# A minibinder against the FeoA domain-containing protein of Bowdeniella nasicola

The starting design was a 71-residue minibinder that paired its first strand with a strand of the target, a FeoA domain-containing protein from Bowdeniella nasicola. All structures and binding outcomes described here were computed, and none was measured experimentally.

Target sequence: MTLAQLIAAAPRRGLHRRLPAGSLRITDIDVVPAARLRVREMGLRVGQVIRIAQRGAFGGLVLAIGTSRVAIDRATAQHISVEEIQP

Starting design: METAREVVERKREAIEEDVRRVARREPNPEGVIYFLLWSEELGDGFARARVYFRRREDGEVPLRIEPLPPQ

Structure prediction before any mutation:
Amino acid sequence: MTLAQLIAAAPRRGLHRRLPAGSLRITDIDVVPAARLRVREMGLRVGQVIRIAQRGAFGGLVLAIGTSRVAIDRATAQHISVEEIQP
Amino acid sequence: METAREVVERKREAIEEDVRRVARREPNPEGVIYFLLWSEELGDGFARARVYFRRREDGEVPLRIEPLPPQ
Repeated sequence: MTLAQLIAAAPRRGLHRRLPAGSLRITDIDVVPAARLRVREMGLRVGQVIRIAQRGAFGGLVLAIGTSRVAIDRATAQHISVEEIQP
Repeated sequence: METAREVVERKREAIEEDVRRVARREPNPEGVIYFLLWSEELGDGFARARVYFRRREDGEVPLRIEPLPPQ
């Protein structure tokens, strides 16, 4: 499931979306090879554990990757797939 | 055709809004947020920016947006 699909599937109530609160693992990053190193430098790599910290102002997400925050737009969210981590 | 700097500038207001929203929730008054912004006109599809912020007690959030190079 892509992060864009997660946003689209989340229940909506006005400006508030009820996004998953738990940890997610990145399962795929669909970018050209030239871009893969650049996104990896920001902590976006297959196997990386992330959380959704909040909604973004332009329909995207702010991701928590360890102590870092990475904001992505909705178009970028179409390129990153995740799965929920079961406790 | 856009450069990475032009993408960041075009989206400046949205970037600033996101940073202010994050800064208001962060327990640490100082921080850094990275932005990854897709653009079909860039060779590798993404503009990157690093944004430093400092939340003041009066509620203002001064910030500095640093576009990152394409390497």

Binder residues Y34 and L36 made the strand pairing, through backbone hydrogen bonds to the target's R69–A71 segment. The binder's first helix lay against target Q54, G56, A57 and F58, while binder D44, F46 and R48 faced the target helix bearing A35, R38 and M42. Each mutant was built on and compared with the template, the best design so far.

(1) F35E/L37I altered the binder's first strand, where F35 rested against target F58 and A71, and L37 against F58 and D73. The mutant was predicted to bind far worse, and no reliable pose emerged. Burying a carboxylate against a nonpolar surface was a plausible cause, although the two mutations were not separated.

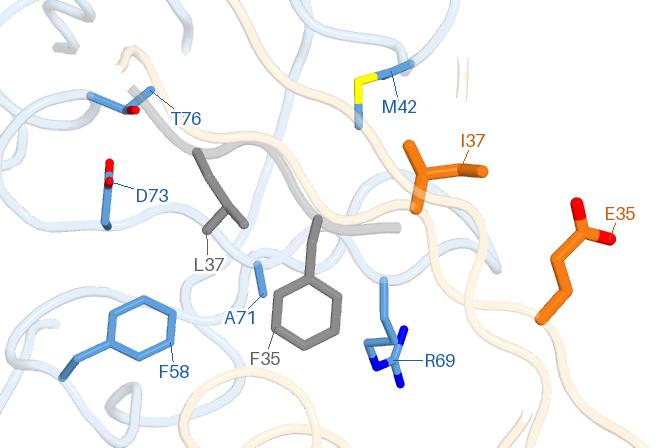
F35E/L37I laid onto the template's pose, with old side chains gray, new ones orange, and target residues including F58, A71 and D73 blue. Throughout, dashed lines are the polar contacts of just the one model drawn; a bond that most other predictions lack is treated as absent in the text.

(2) F35Q/Q71E replaced the same phenylalanine and the binder's terminal Q71, which grazed target R38. The pair was computed to be highly unfavorable. Q35 scarcely reached target M42 and A71, suggesting that even a neutral polar side chain could not replace the ring's packing.

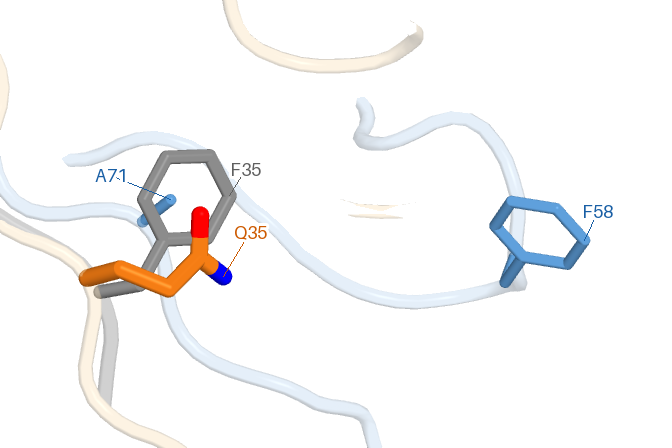
F35Q beside target F58 and A71.

(3) A14V/D18T changed the binder helix, where A14 touched target F58, and D18 lay against G56 and A57, hydrogen-bonding to the latter's backbone. The mutant was predicted to bind better and became the template. V14 still met F58, T18 kept the hydrogen bond, and binder E13 and R21 gained contacts. Fuller nonpolar packing or removal of a partly buried charge may have seated the helix better.

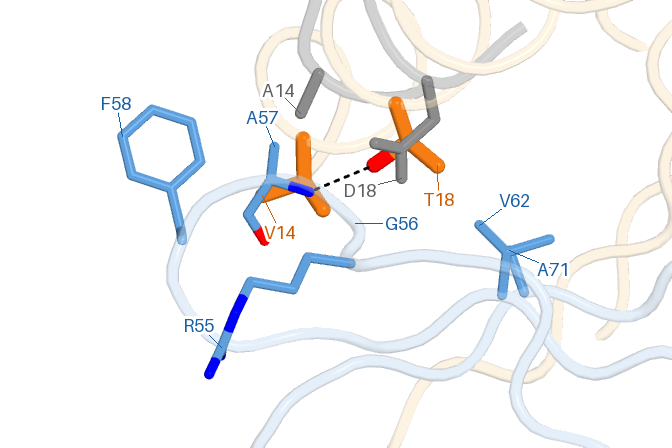
A14V/D18T with target G56, A57 and F58.

(4) In Y34L/S39A, the binder lost a tyrosine whose backbone paired with target R69 and A71, and a serine with no persistent contact. The mutations were predicted to be tolerated but neutral, and were not kept. L34 preserved the pairing, which needs only main-chain atoms, and lay against target M42 and V70.

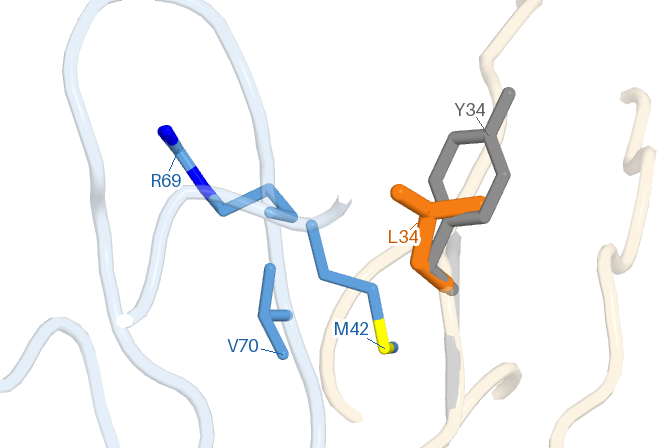
Y34L near target M42, R69 and V70.

(5) T18A/Q71L removed the threonine bonded to the backbone of target A57 and replaced Q71, whose backbone now bonded to target R38. It was predicted to diminish binding sharply. L71 kept its bond, but A18 only brushed target Q54, and binder R21 lost its hydrogen bonds. The helix had probably loosened.

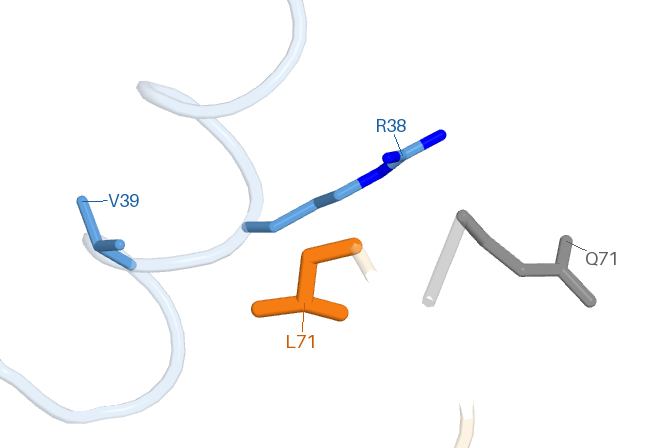
Q71L beside target R38 and V39.

(6) V14R/L36Y exchanged V14, on target F58, and L36, which sat among target V39, M42 and T76. The mutant was inferior by the score. R14 still touched F58, while Y36 reached target L44, V70 and I72 and hydrogen-bonded to the V39 backbone. These added contacts did not explain the result; crowding by the ring or the new charge may have outweighed them.

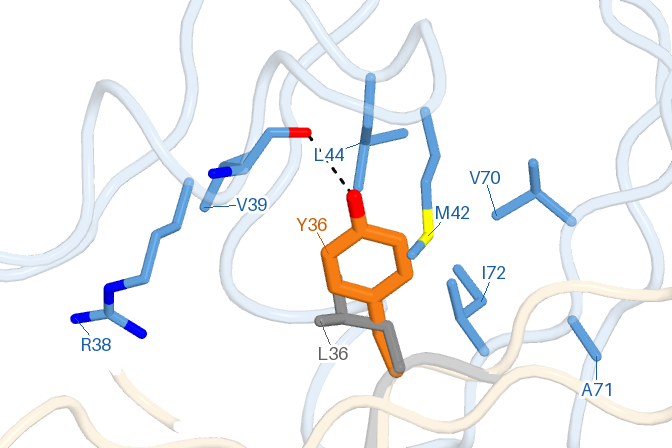
L36Y among target V39, M42, L44, V70 and I72.

(7) T18V/F46S replaced T18, on target G56 and A57, and F46, which covered target V31 and T76 from the binder's second strand. The combination was computed to be unfavorable. V18 packed in place without the hydrogen bond, and S46 traded the ring's packing for a bond to target R38. Either loss could have been responsible.

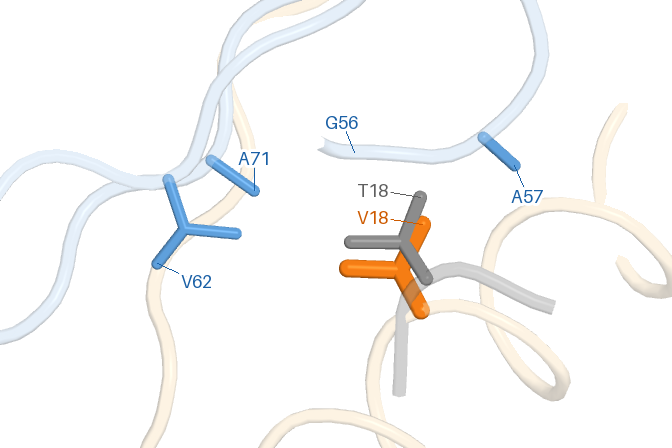
T18V beside target G56 and A57.

(8) T18D/R21E made two helix positions acidic. T18 had bonded to target A57, and R21 had engaged Q54, G56 and A57. This mutant was predicted to bind worse. D18 reproduced the threonine's contacts, whereas E21 hardly met Q54, which pointed to loss of the arginine without isolating it.

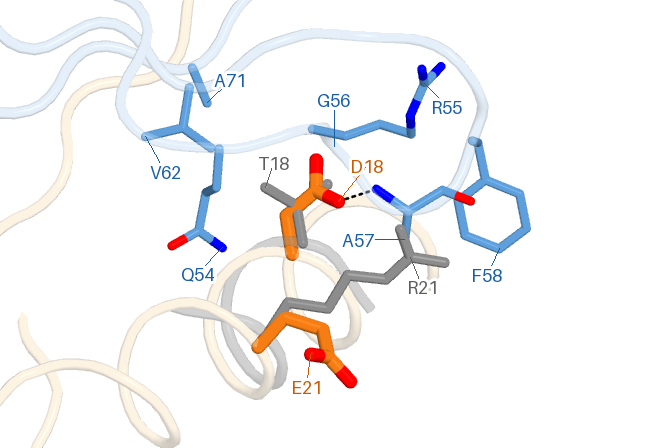
T18D/R21E facing target Q54, R55, G56 and A57.

(9) T18G/R25Y substituted the threonine on target G56 and A57 and an arginine that leaned on target Q54. It was predicted to be severely damaging. G18 and Y25 made only glancing contact with A57 and Q54, respectively. Glycine offers no side-chain hydrogen bond and tends to destabilize helices, and both effects may have contributed.

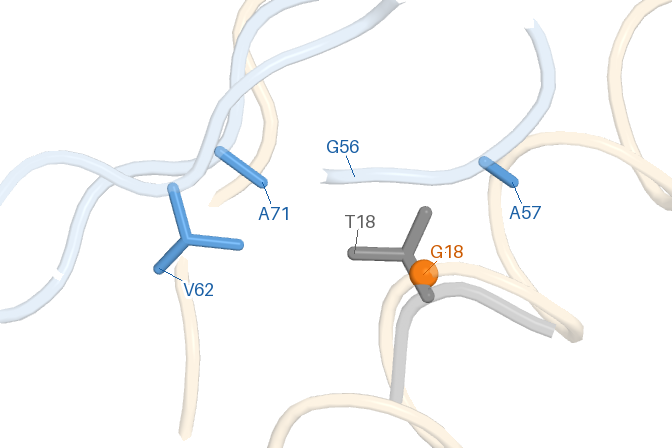
T18G near target G56, A57 and V62.

(10) R48Q/Q71Y changed two binder residues beside target R38: R48 lay against it, despite their like charges, and against M42, while Q71 bonded to it through the backbone. Predicted binding was essentially unchanged, and the template stayed. Q48 kept the packing and hydrogen-bonded to R38, whereas Y71 made no lasting contact. Gain and loss may have cancelled, or both may have been small.

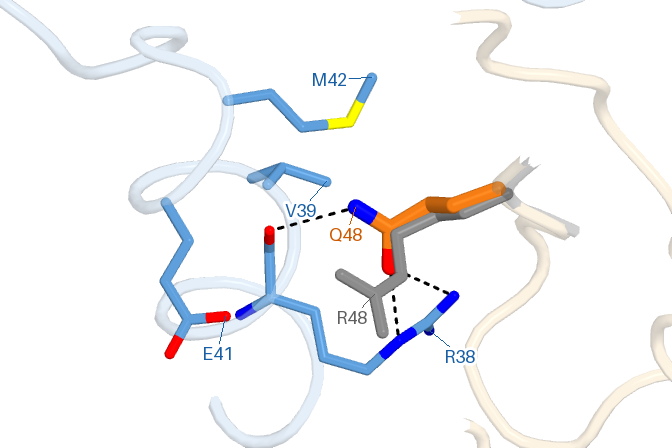
R48Q with target R38, E41 and M42.

(11) L36N/Q71D replaced the leucine among target V39, M42 and T76, along with the terminal residue bonded to target R38. The mutant was far inferior by the score. N36 retained the strand pairing but packed only against target L44, and D71 merely skimmed R38. A polar amide probably suited this hydrophobic pocket poorly.

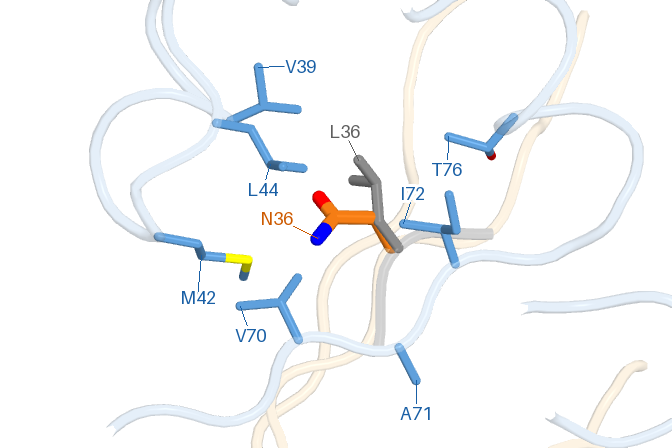
L36N among target V39, M42, L44 and T76.

(12) R21H/L36F put rings in place of R21, on target Q54, G56 and A57, and L36, in the pocket by target M42. The mutations were predicted to diminish binding. H21 lost the G56 contacts, while F36 reached target L44 and V70 but left T76. Histidine's shorter reach or an oversized pocket residue could have accounted for this.

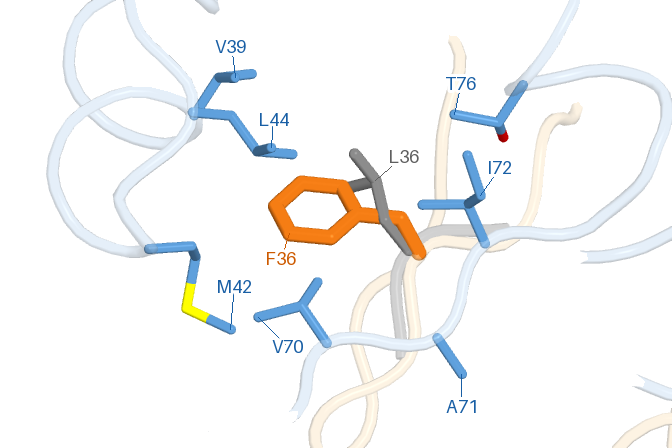
L36F among target V39, M42, L44 and V70.

(13) E13P/Q71N altered E13, which rested on target F58, and Q71, bonded to target R38. The pair was computed to be neutral and was not carried forward. P13 nearly lost F58, while N71 lay against R38 and hydrogen-bonded to target E41. Both binder positions appeared peripheral.

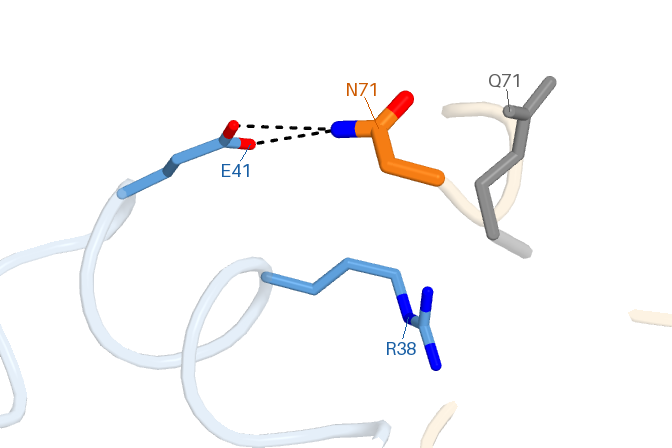
Q71N beside target R38 and E41.

(14) E17M/R25L made two helix residues nonpolar; E17 had touched target A57, and R25 target Q54. By the score the mutant was level with the template, which was retained. M17 shifted onto target F58 and L25 largely withdrew from Q54, suggesting that neither original charge was essential.

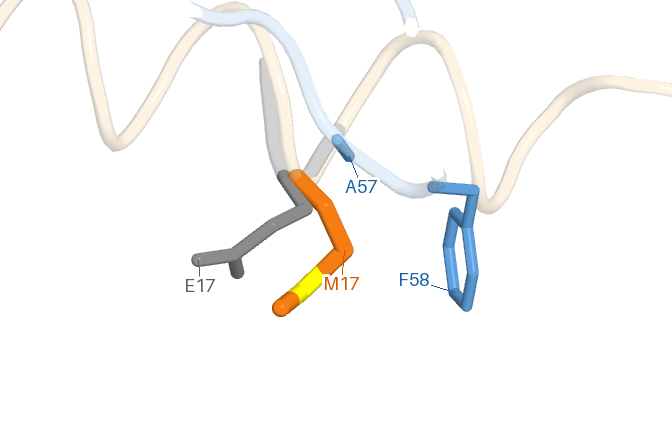
E17M near target A57 and F58.

(15) E13F/F35H replaced the glutamate on target F58 and the phenylalanine on target A71. Predicted binding was greatly diminished. F13 stayed on F58, but H35 lay against target M42 and V70 and formed the backbone bonds to R69 and A71 made in the template by binder Y34. The strand seemed to have slipped in register, perhaps because the more polar ring fitted the original site poorly.

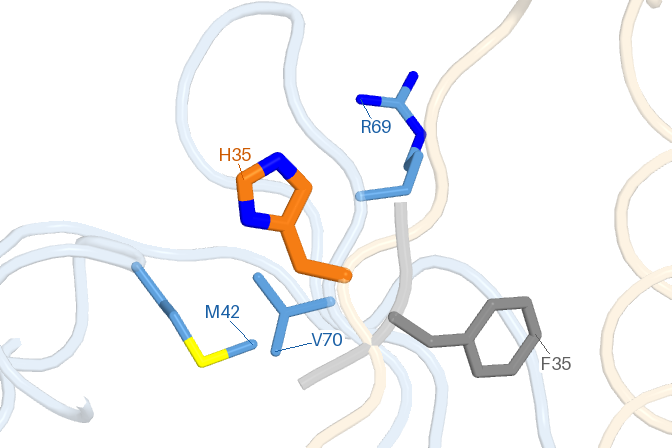
F35H with target M42, R69 and V70, the old binder laid onto the new pose.

(16) I33D/W38T changed both ends of the binder's pairing segment. I33 had rested on target R69, while W38 covered A75 and H79 and bonded through its backbone to D73 and T76. The mutant was computed to be strongly unfavorable and could not be placed with confidence. Lost nonpolar packing and aspartate's low strand propensity were possible causes.

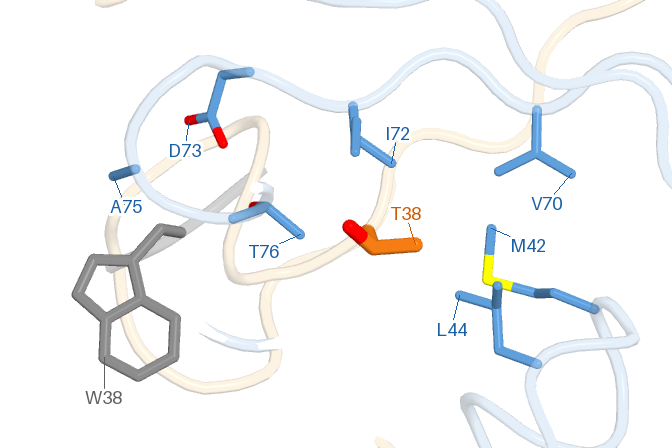
W38T laid onto the template's pose, near target D73, A75 and T76.

(17) E13S/W38Y shortened the side chain on target F58 and exchanged the tryptophan over target A75 and H79. These mutations were predicted to be tolerated, without a gain that would change the template. S13 only grazed F58, and Y38 kept the D73 bond and A75 packing. A smaller aromatic ring apparently sufficed.

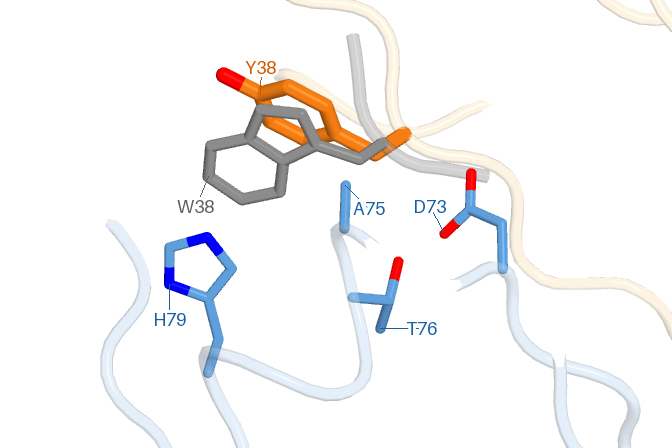
W38Y beside target D73, A75, T76 and H79.

(18) E17I/Y34R replaced E17, on target A57, and Y34, paired with target R69 and A71. The mutant was predicted to bind much worse. I17 contacted A57 and F58, but R34 lost the pairing and only brushed target S68 and R69. A charge directed toward the target's nonpolar M42 and V70 may have dislodged the strand.

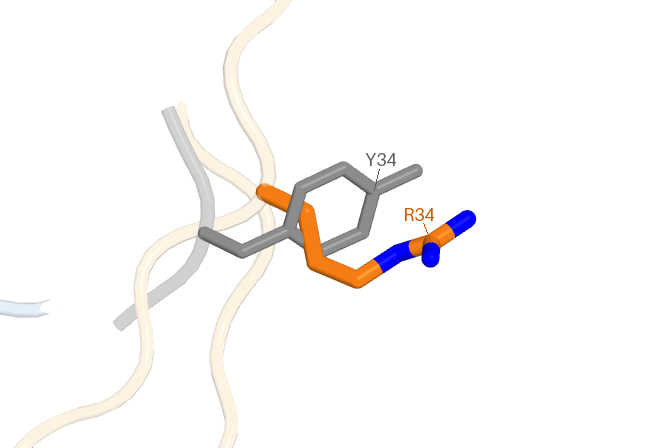
Y34R, with the old binder laid onto the new pose and no target residue close enough to draw.

(19) D44T/P70D changed two binder loop residues: D44, against target A35, and P70, which had no consistent contact. The pair was predicted to boost binding and was adopted. T44 remained on A35, D70 lightly touched target R38, and binder L36 lost its contact with target V39. Attraction between D70 and R38 may have helped, but the contacts gave no clear explanation.

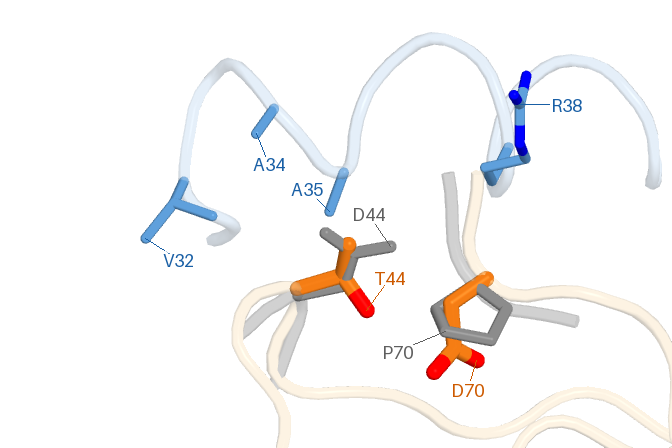
D44T/P70D near target V32, A34, A35 and R38.

The best design overall carried A14V/D18T/D44T/P70D. It was predicted to bind far better than the starting design, and its interface was modelled with confidence.

Final design: METAREVVERKREVIEETVRRVARREPNPEGVIYFLLWSEELGTGFARARVYFRRREDGEVPLRIEPLPDQ

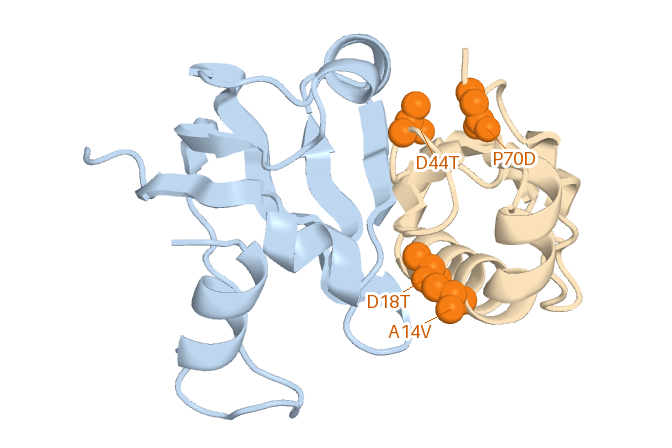
The final complex, with the target pale blue, the binder pale orange and the side chains of A14V/D18T/D44T/P70D as orange spheres.

Because mutations came in pairs, the preferences of single positions remained inferences. The predictions chiefly favored a hydrophobic binder strand paired with target R69–A71. They favored isoleucine at binder position 33, tyrosine or leucine at 34, phenylalanine at 35, leucine at 36 and an aromatic residue at 38, with binder F46 covering target V31 and T76. Every mutant that introduced a charged or strongly polar residue at positions 33–36 was predicted to bind far worse, and those with aromatic rings at 36 were inferior despite their added contacts.

On the binder helix, the predictions favored valine at 14 against target F58, together with threonine at 18 and arginine at 21, whose side chains hydrogen-bonded to the target backbone at A57 and G56. Substitutions that gave up those bonds appeared only in disfavored mutants. Binder positions 13, 17, 25, 48 and 71 each accepted at least one change without predicted cost, and T44 with D70 was the favored combination beside target A35 and R38.